Researcher: The target is the ribosomal processing cysteine protease Prp from Erysipelothrix sp.: MISVIFNKQDDKFVSMTVTGHANFDDLGEDVVCAGVSSIIFGALNGFDELAKDNFDIVVTENLITVNVLESVCISDKLLSFVHLQLKTVEQQYSDNIGITIMEV

The starting nanobody, numbered sequentially along its chain, is: QVQLQESGGGLVQAGGSLRLSCAAAGRTDSIKFVGWFRQAPGKEREFVGTMDWRNGGTYYADSVKGRFIISRDNAKNTVYLQMNSLKPEDTAVYYCAAKIAYRRPGSDADYWGQGTQVTVSS

In silico complex, binder last:
Amino acid sequence: MISVIFNKQDDKFVSMTVTGHANFDDLGEDVVCAGVSSIIFGALNGFDELAKDNFDIVVTENLITVNVLESVCISDKLLSFVHLQLKTVEQQYSDNIGITIMEV
Amino acid sequence: QVQLQESGGGLVQAGGSLRLSCAAAGRTDSIKFVGWFRQAPGKEREFVGTMDWRNGGTYYADSVKGRFIISRDNAKNTVYLQMNSLKPEDTAVYYCAAKIAYRRPGSDADYWGQGTQVTVSS
């Protein structure tokens, strides 16, 4: 099961943390994991291209973290968009992905 | 464009160590990851390990975890592969590879070096 945790502060997204097998799908029998991975890595490239240096991105074997360095309109909108994309998948495949929003 | 040049291959006895180097040149500011692949005779090219260019985070294939260590010299734009406790099955051509986008670890790369031969004798 893929776990995605978004943190919000003052009604703005400030981080995204992905755990589970989202960044490791070498034997892809699970179409949902492949779809989620595509959304996540597409988002990372988008953050880097559209809001350069506004995100701190860490990708490891078991963990992907994205932290907002400066809370501005573009960073919140980009994370909100990723949240909606992942939520769309979760609504059909809740056994495969869980999404949590936490206030910090 | 990114250019990659490997060095440091050679013949080594089982149980020994060897350090490979990969010098990166060109548009190195576009690199997200630099890593290593290998291809043994008659086998498909296999992922060895990768390093995040910006933060130094590493990820390794299970077959080499605990034995191989990727490191970087930022001043020289050089990535190293320290290979310890070498086994005959580690014999392969080792390739340095660079990714200019975020993709799954172990996925294919955008730029490749020419390769360096590592031979581990029993």

Modeller: Every structure and outcome here is a computed prediction, with no binding measured.

Researcher: K32R, Y59I and Y102W in the binder: keep or toss?

Modeller: Toss; predicted binding worsens. In the starting design, our template, Lys32 in CDR1 forms a salt bridge with target Asp48, and Tyr59 in CDR2 rests against target Glu61. Tyr102 in CDR3 lies across the target's Leu44, Asn45, Asp48 and Ile57, with a backbone hydrogen bond to Asn45. The mutant has no reliable placement, and the blame can't be divided among its substitutions.

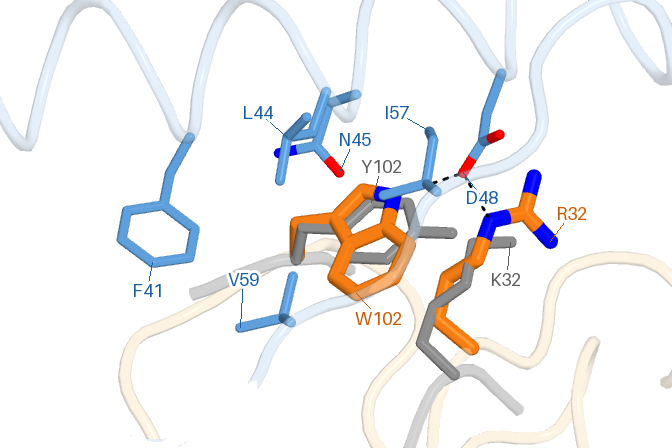
Y102W and K32R near target Leu44, Asn45, Asp48 and Ile57, with old side chains gray, new ones orange and target residues blue. These views use one predicted model apiece and draw its polar contacts as dashes; the text goes by what most predictions agree on, which may be fewer bonds.

Researcher: Does the N55S mutant lose affinity for the target?

Modeller: No, it gains predicted affinity and becomes the template. Asn55 in CDR2 only grazes target Ile57 and Val58, whereas serine settles against Val58. Binder Asp52 also gains a hydrogen bond to the backbone of target Val59. The shorter side chain may let the loop sit closer to this strand.

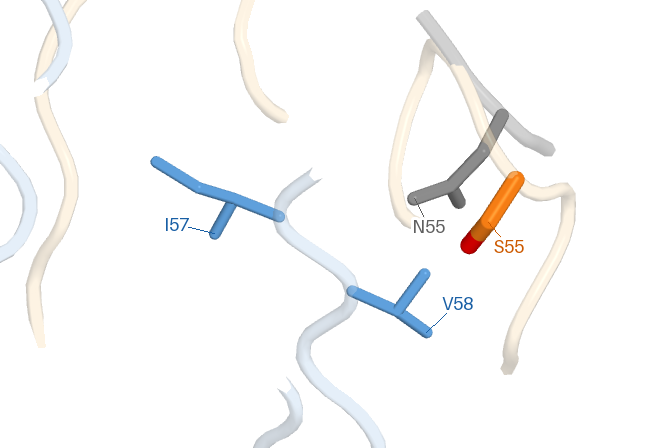
N55S beside target Ile57 and Val58.

Researcher: Any binding benefit from K32L?

Modeller: None. It's a large predicted liability. Leucine has no charge to pair with target Asp48, and the mutant can't be placed with confidence. As this is the only substitution, the lysine's salt bridge to the target helix looks important.

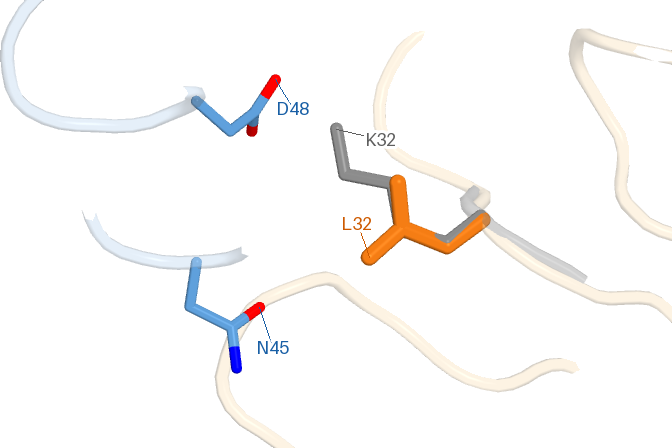
K32L, overlaid on the template's pose, near target Asn45 and Asp48.

Researcher: Is Y102M with G106I something I'd regret ordering?

Modeller: Probably; modelled binding gets much worse, with no dependable pose. The template's Tyr102 spans from the helix bearing target Leu44 to the strand bearing Ile57 and Val59, and flexible methionine may be a poor stand-in for that broad ring. Binder Gly106 has no lasting contact, but isoleucine there could constrain CDR3.

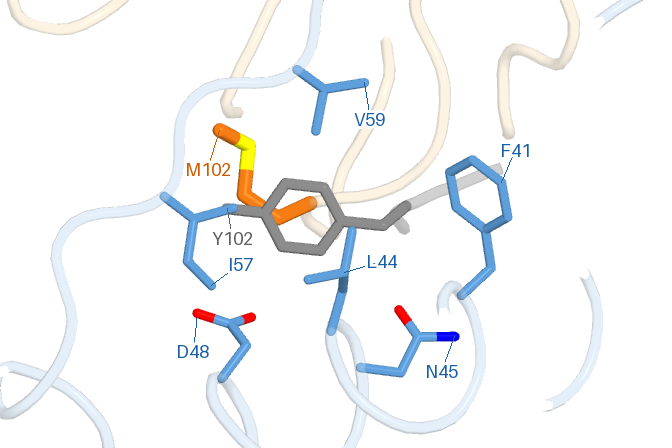
Y102M among target Leu44, Asn45, Asp48, Ile57 and Val59.

Researcher: Does combining R54N, T58Y and Y59N represent an improvement in binding?

Modeller: No, a predicted regression. In CDR2, Asn54 gives up arginine's salt bridge to target Asp56. Binder Asn59 loses tyrosine's hydrogen bond to target Asp25 and only brushes Glu61. Binder Tyr58 skims that glutamate just as threonine does, so its bulk adds little. Elsewhere, binder Tyr102 comes away from target Asp48.

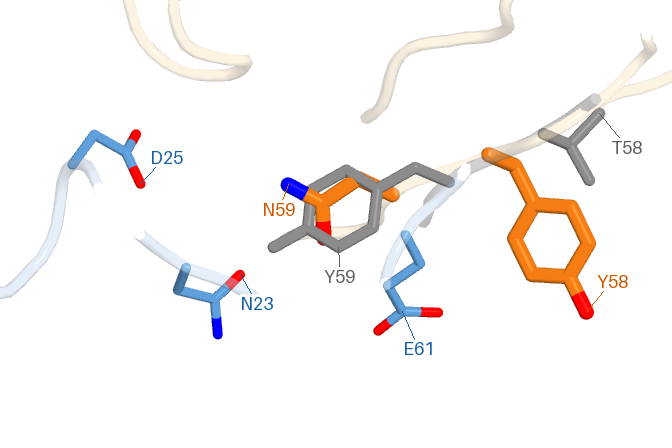
Y59N and T58Y near target Asn23, Asp25 and Glu61.

Researcher: How do R54G, S55R and Y102N alter the way the binder recognises the target?

Modeller: Predicted recognition worsens sharply, leaving the pose uncertain. The mutant removes the charge facing target Asp56, puts a long side chain where serine fits against target Val58, and strips away the ring over target Leu44 and Ile57. Any of these could contribute.

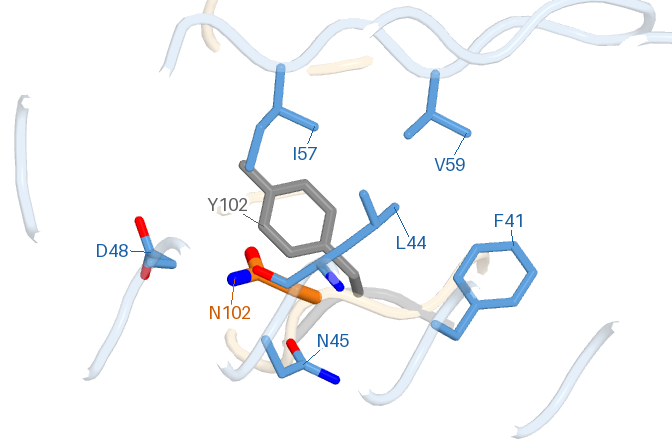
Y102N, overlaid on the template's pose, near target Leu44, Asn45, Ile57 and Val59.

Researcher: R54T alone: keep or toss?

Modeller: Toss; computed binding is far worse, and no convincing complex emerges. Threonine is short and neutral, so it can't reproduce the salt bridge to target Asp56. Arginine's reach and charge seem to suit this acidic stretch.

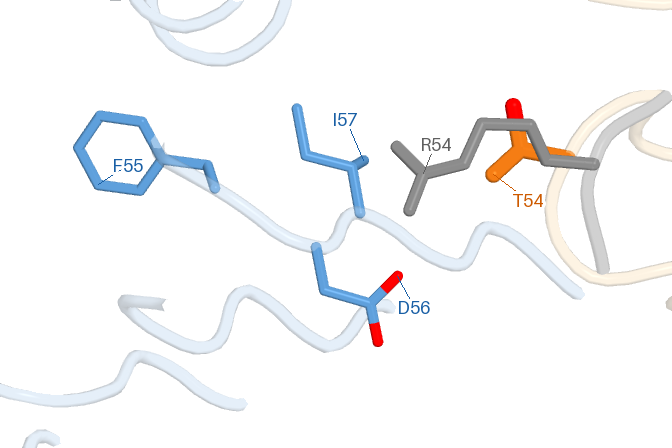
R54T, overlaid on the template's pose, beside target Phe55, Asp56 and Ile57.

Researcher: Does the mutant with R54I and Y102A lose affinity?

Modeller: Yes, a great deal of predicted affinity is lost. Isoleucine can't pair with target Asp56, and alanine's methyl group can hardly cover the surface from target Leu44 to Val59. That reasoning rests on the template's contacts, since the mutant's position is unresolved.

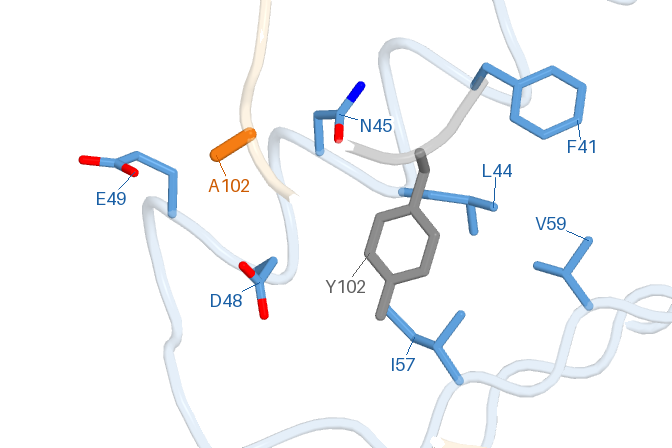
Y102A, overlaid on the template's pose, near target Leu44, Asn45, Ile57 and Val59.

Researcher: Any binding benefit from R54H with S55Y?

Modeller: None. The pair is a predicted liability, with no trustworthy pose. Histidine is mostly uncharged at neutral pH, making it a weaker partner for target Asp56, and tyrosine may be too large for serine's place against target Val58.

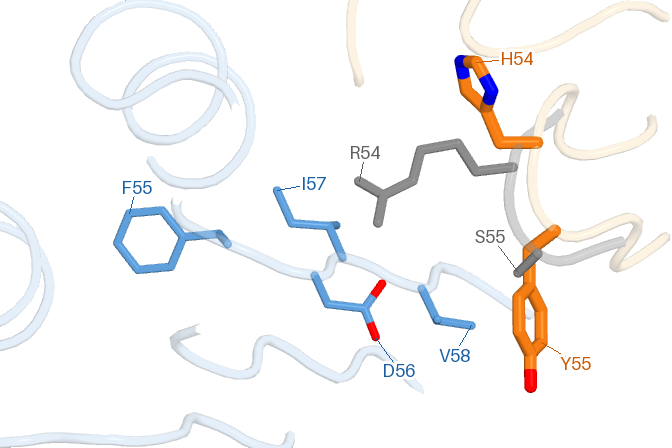
S55Y and R54H along target Phe55, Asp56, Ile57 and Val58.

Researcher: Would I regret ordering Y102L, R103Y and G106T together?

Modeller: Probably; expected binding falls steeply, and the binder finds no clear seat. The template's Arg103 only grazes target Phe41, and its Gly106 holds no steady contact. Losing the extensive packing of binder Tyr102 is therefore the likeliest cause, though this mutant doesn't isolate it.

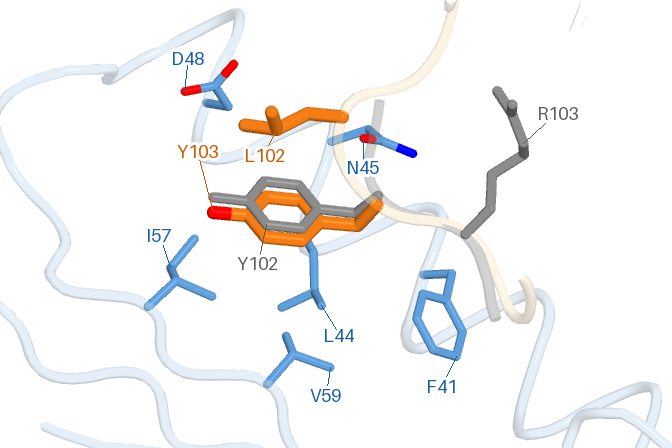
Y102L and R103Y near target Phe41, Leu44, Asn45 and Ile57.

Researcher: Do K32R, F33P and R104E amount to an improvement?

Modeller: No, a large predicted regression, without a credible pose. The template's Arg104 lies against target Phe24, Asp25 and Phe41 and hydrogen-bonds to the backbone of Phe24 and Asp25, so glutamate would bring negative charge toward an aspartate. Proline removes the ring on target Val59 and may distort CDR1, while binder Arg32 keeps the charge facing target Asp48 but changes its geometry.

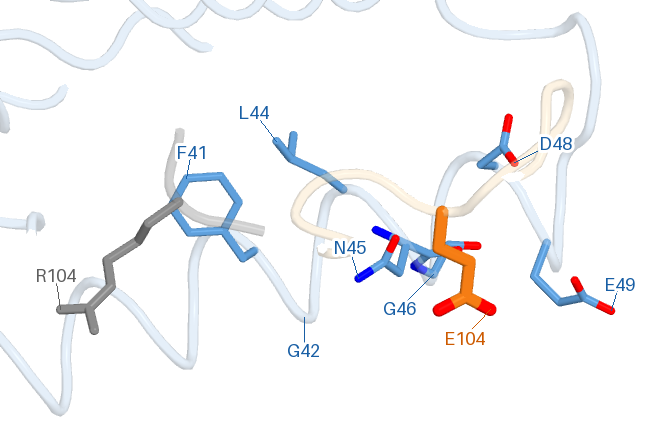
R104E, overlaid on the template's pose, with target Phe41, Asn45, Asp48 and Glu49.

Researcher: How does R103Y alone alter recognition?

Modeller: Modelled recognition worsens. Arginine and tyrosine both make only glancing contact with target Phe41, so the contacts don't explain the drop.

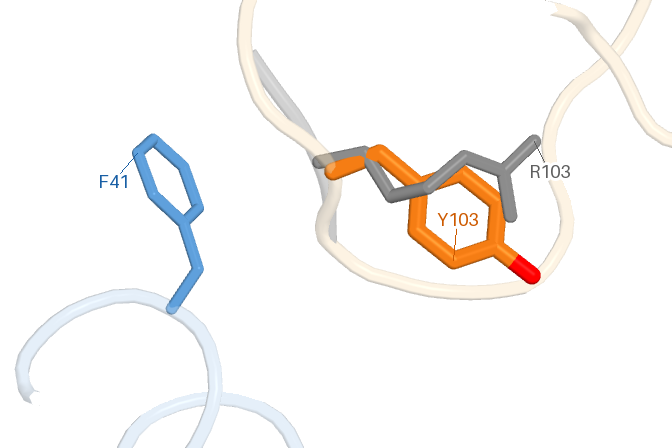
R103Y beside target Phe41.

Researcher: R104F: keep or toss, binding-wise?

Modeller: Toss; predicted binding is much weaker, and the placement is doubtful. A ring might seem suited to target Phe24 and Phe41, but it can't donate arginine's hydrogen bonds to the target backbone. Hydrophobic bulk alone appears insufficient here.

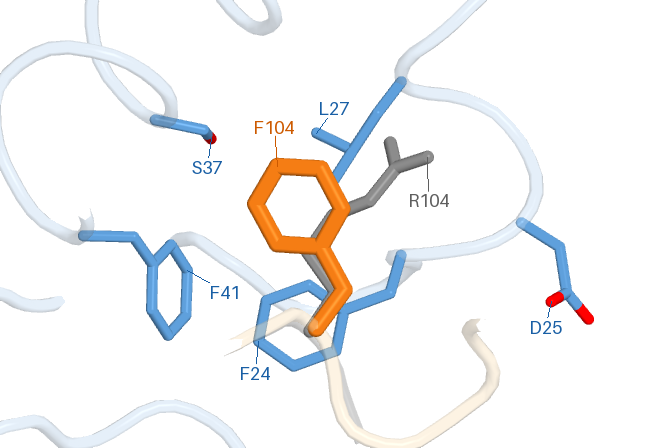
R104F among target Phe24, Asp25, Leu27 and Phe41.

Researcher: Does the G57F mutant lose affinity?

Modeller: Yes, computed affinity drops heavily, with no well-defined complex. Gly57 in CDR2 just skims target Val59 and Thr60. There may be no room for a ring, or the loop may need glycine's backbone freedom. Light contact needn't mean spare space.

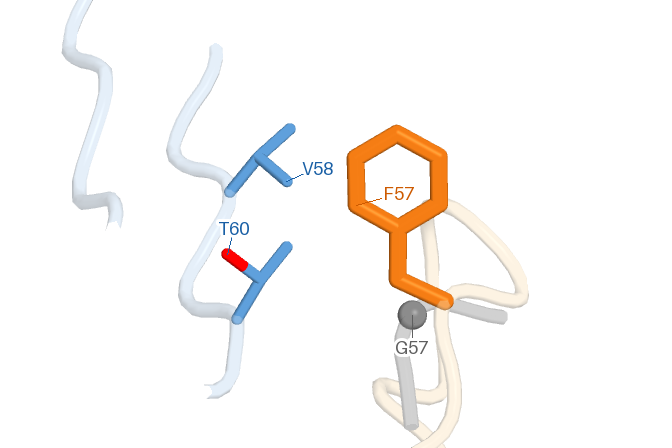
G57F near target Val58 and Thr60.

Researcher: Any benefit from D52S, R54P and Y59Q?

Modeller: None. Together they're a severe predicted liability. They replace the CDR2 side chains that engage the target's Val59 backbone, Asp56, Asp25 and Glu61, and proline also restricts the loop. The mutant's own contacts are too uncertain to read.

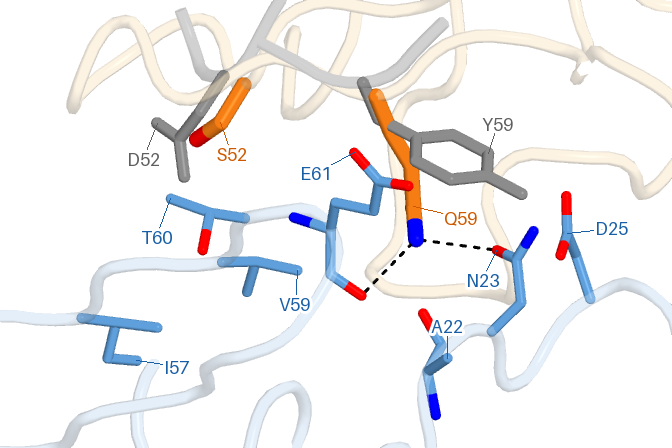
Y59Q and D52S near target Asp25, Val59, Thr60 and Glu61.

Researcher: Is Y59A something I'd regret ordering?

Modeller: Not really; predicted binding is about unchanged. Alanine loses the hydrogen bond to target Asp25 but still rests against Glu61, suggesting that the ring and hydroxyl are dispensable in this pose. The template keeps Tyr59.

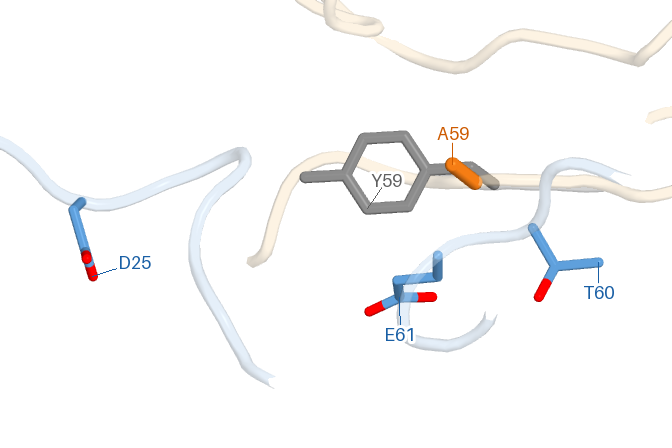
Y59A near target Asp25, Thr60 and Glu61.

Researcher: Does A101F with G106D represent an improvement?

Modeller: Yes, a predicted improvement, and both enter the template. In CDR3, Ala101 scarcely reaches target Asn45, whereas phenylalanine lies against it. Binder Asp106 sits near target Asp25, an unfavorable pairing of like charges that glycine avoids. Binder Arg54 also loses its bridge to target Asp56, and binder Tyr102 its packing against target Asp48. The new ring plausibly outweighs these costs, though neither substitution appears alone.

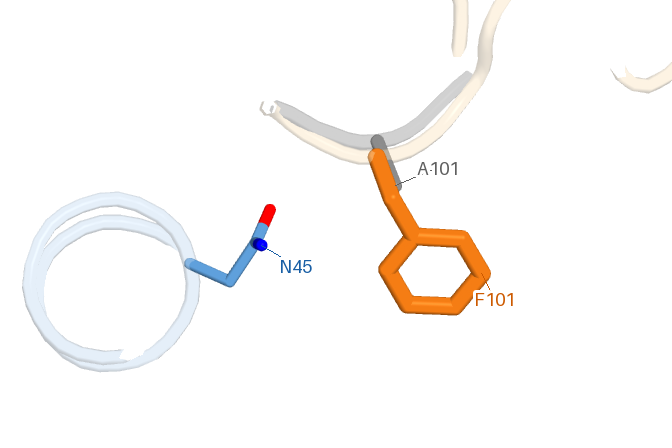
A101F beside target Asn45.

Researcher: How do F33L, D52N and D106S alter recognition?

Modeller: Predicted recognition improves, and this mutant becomes the template. Binder Ser106 replaces the like-charge pairing with a backbone hydrogen bond to target Asp25. Binder Leu33 retains the contact with target Val59, while binder Asn52 bonds to the target backbone at Ile57 instead of Val59.

The pose also shifts. The binder's Phe47 meets target Thr60, its Arg54 bridges to target Asp53, and its Ser55 trades packing against target Val58 for a hydrogen bond to Asp56. Its Tyr59 and Lys65 let go of target Glu61. Shedding negative charges may help on this acidic surface, but no single substitution can take the credit.

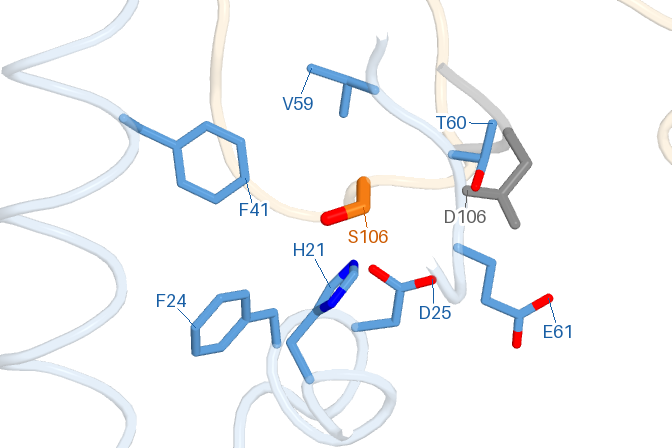
D106S near target Phe24, Asp25 and Phe41, with the previous binder overlaid on the new pose.

Researcher: L33D, N52S and F101V: keep or toss?

Modeller: Toss; modelled binding is far worse. Binder Asp33, a charge in place of a hydrophobic group, loses target Val59. Binder Ser52 loses the bond to target Ile57, and binder Val101 hardly reaches target Asn45. As the pose moves, contacts with target Thr60 and Asp56 also disappear. New hydrogen bonds from binder Arg54 and Ser106, to the target's Phe55 backbone and Asp25 respectively, apparently don't compensate.

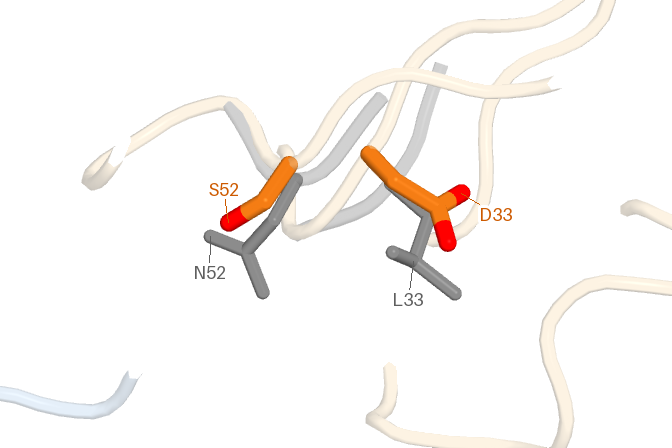
N52S and L33D, with the previous binder overlaid on the new pose and no target residue near enough to draw.

Researcher: Which design comes out best overall?

Modeller: The one carrying F33L, D52N, N55S, A101F and G106S relative to the start. Its predicted binding is far better than the starting design's, with moderate confidence in the interface.

Its sequence is: QVQLQESGGGLVQAGGSLRLSCAAAGRTDSIKLVGWFRQAPGKEREFVGTMNWRSGGTYYADSVKGRFIISRDNAKNTVYLQMNSLKPEDTAVYYCAAKIFYRRPSSDADYWGQGTQVTVSS

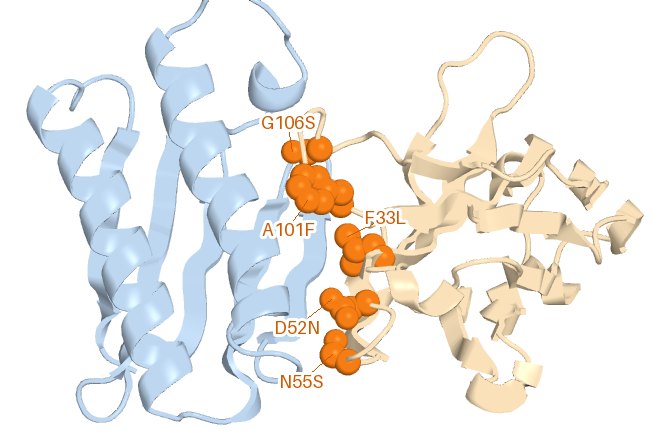
The final complex, with the target pale blue, the binder pale orange and side chains that differ from the start as orange spheres.

Researcher: What does this target want from a binder?

Modeller: The predictions favor long, positively charged side chains on this acidic face: binder Lys32 at target Asp48, binder Arg54 at target Asp53 or Asp56, and binder Arg104, which ends up against target Leu27 and Phe41. A lone neutral substitution at each is very costly.

They also favor aromatic rings at binder positions 101 and 102, over target Asn45 and the neighbouring hydrophobic patch, and a hydrophobic residue at binder position 33 against target Val59. Neutral polar residues suit binder positions 52 and 106, which hydrogen-bond to the target's strand backbone and Asp25. The evidence for all of these comes from combined substitutions. Single substitutions support a small serine at binder position 55 and keeping Gly57 and Arg103, while position 59 tolerates alanine in the earlier pose.

The predictions disfavor removing those positive charges, replacing binder Tyr102, crowding CDR2 against the target strand, and putting an acidic group where a hydrophobic one meets target Val59.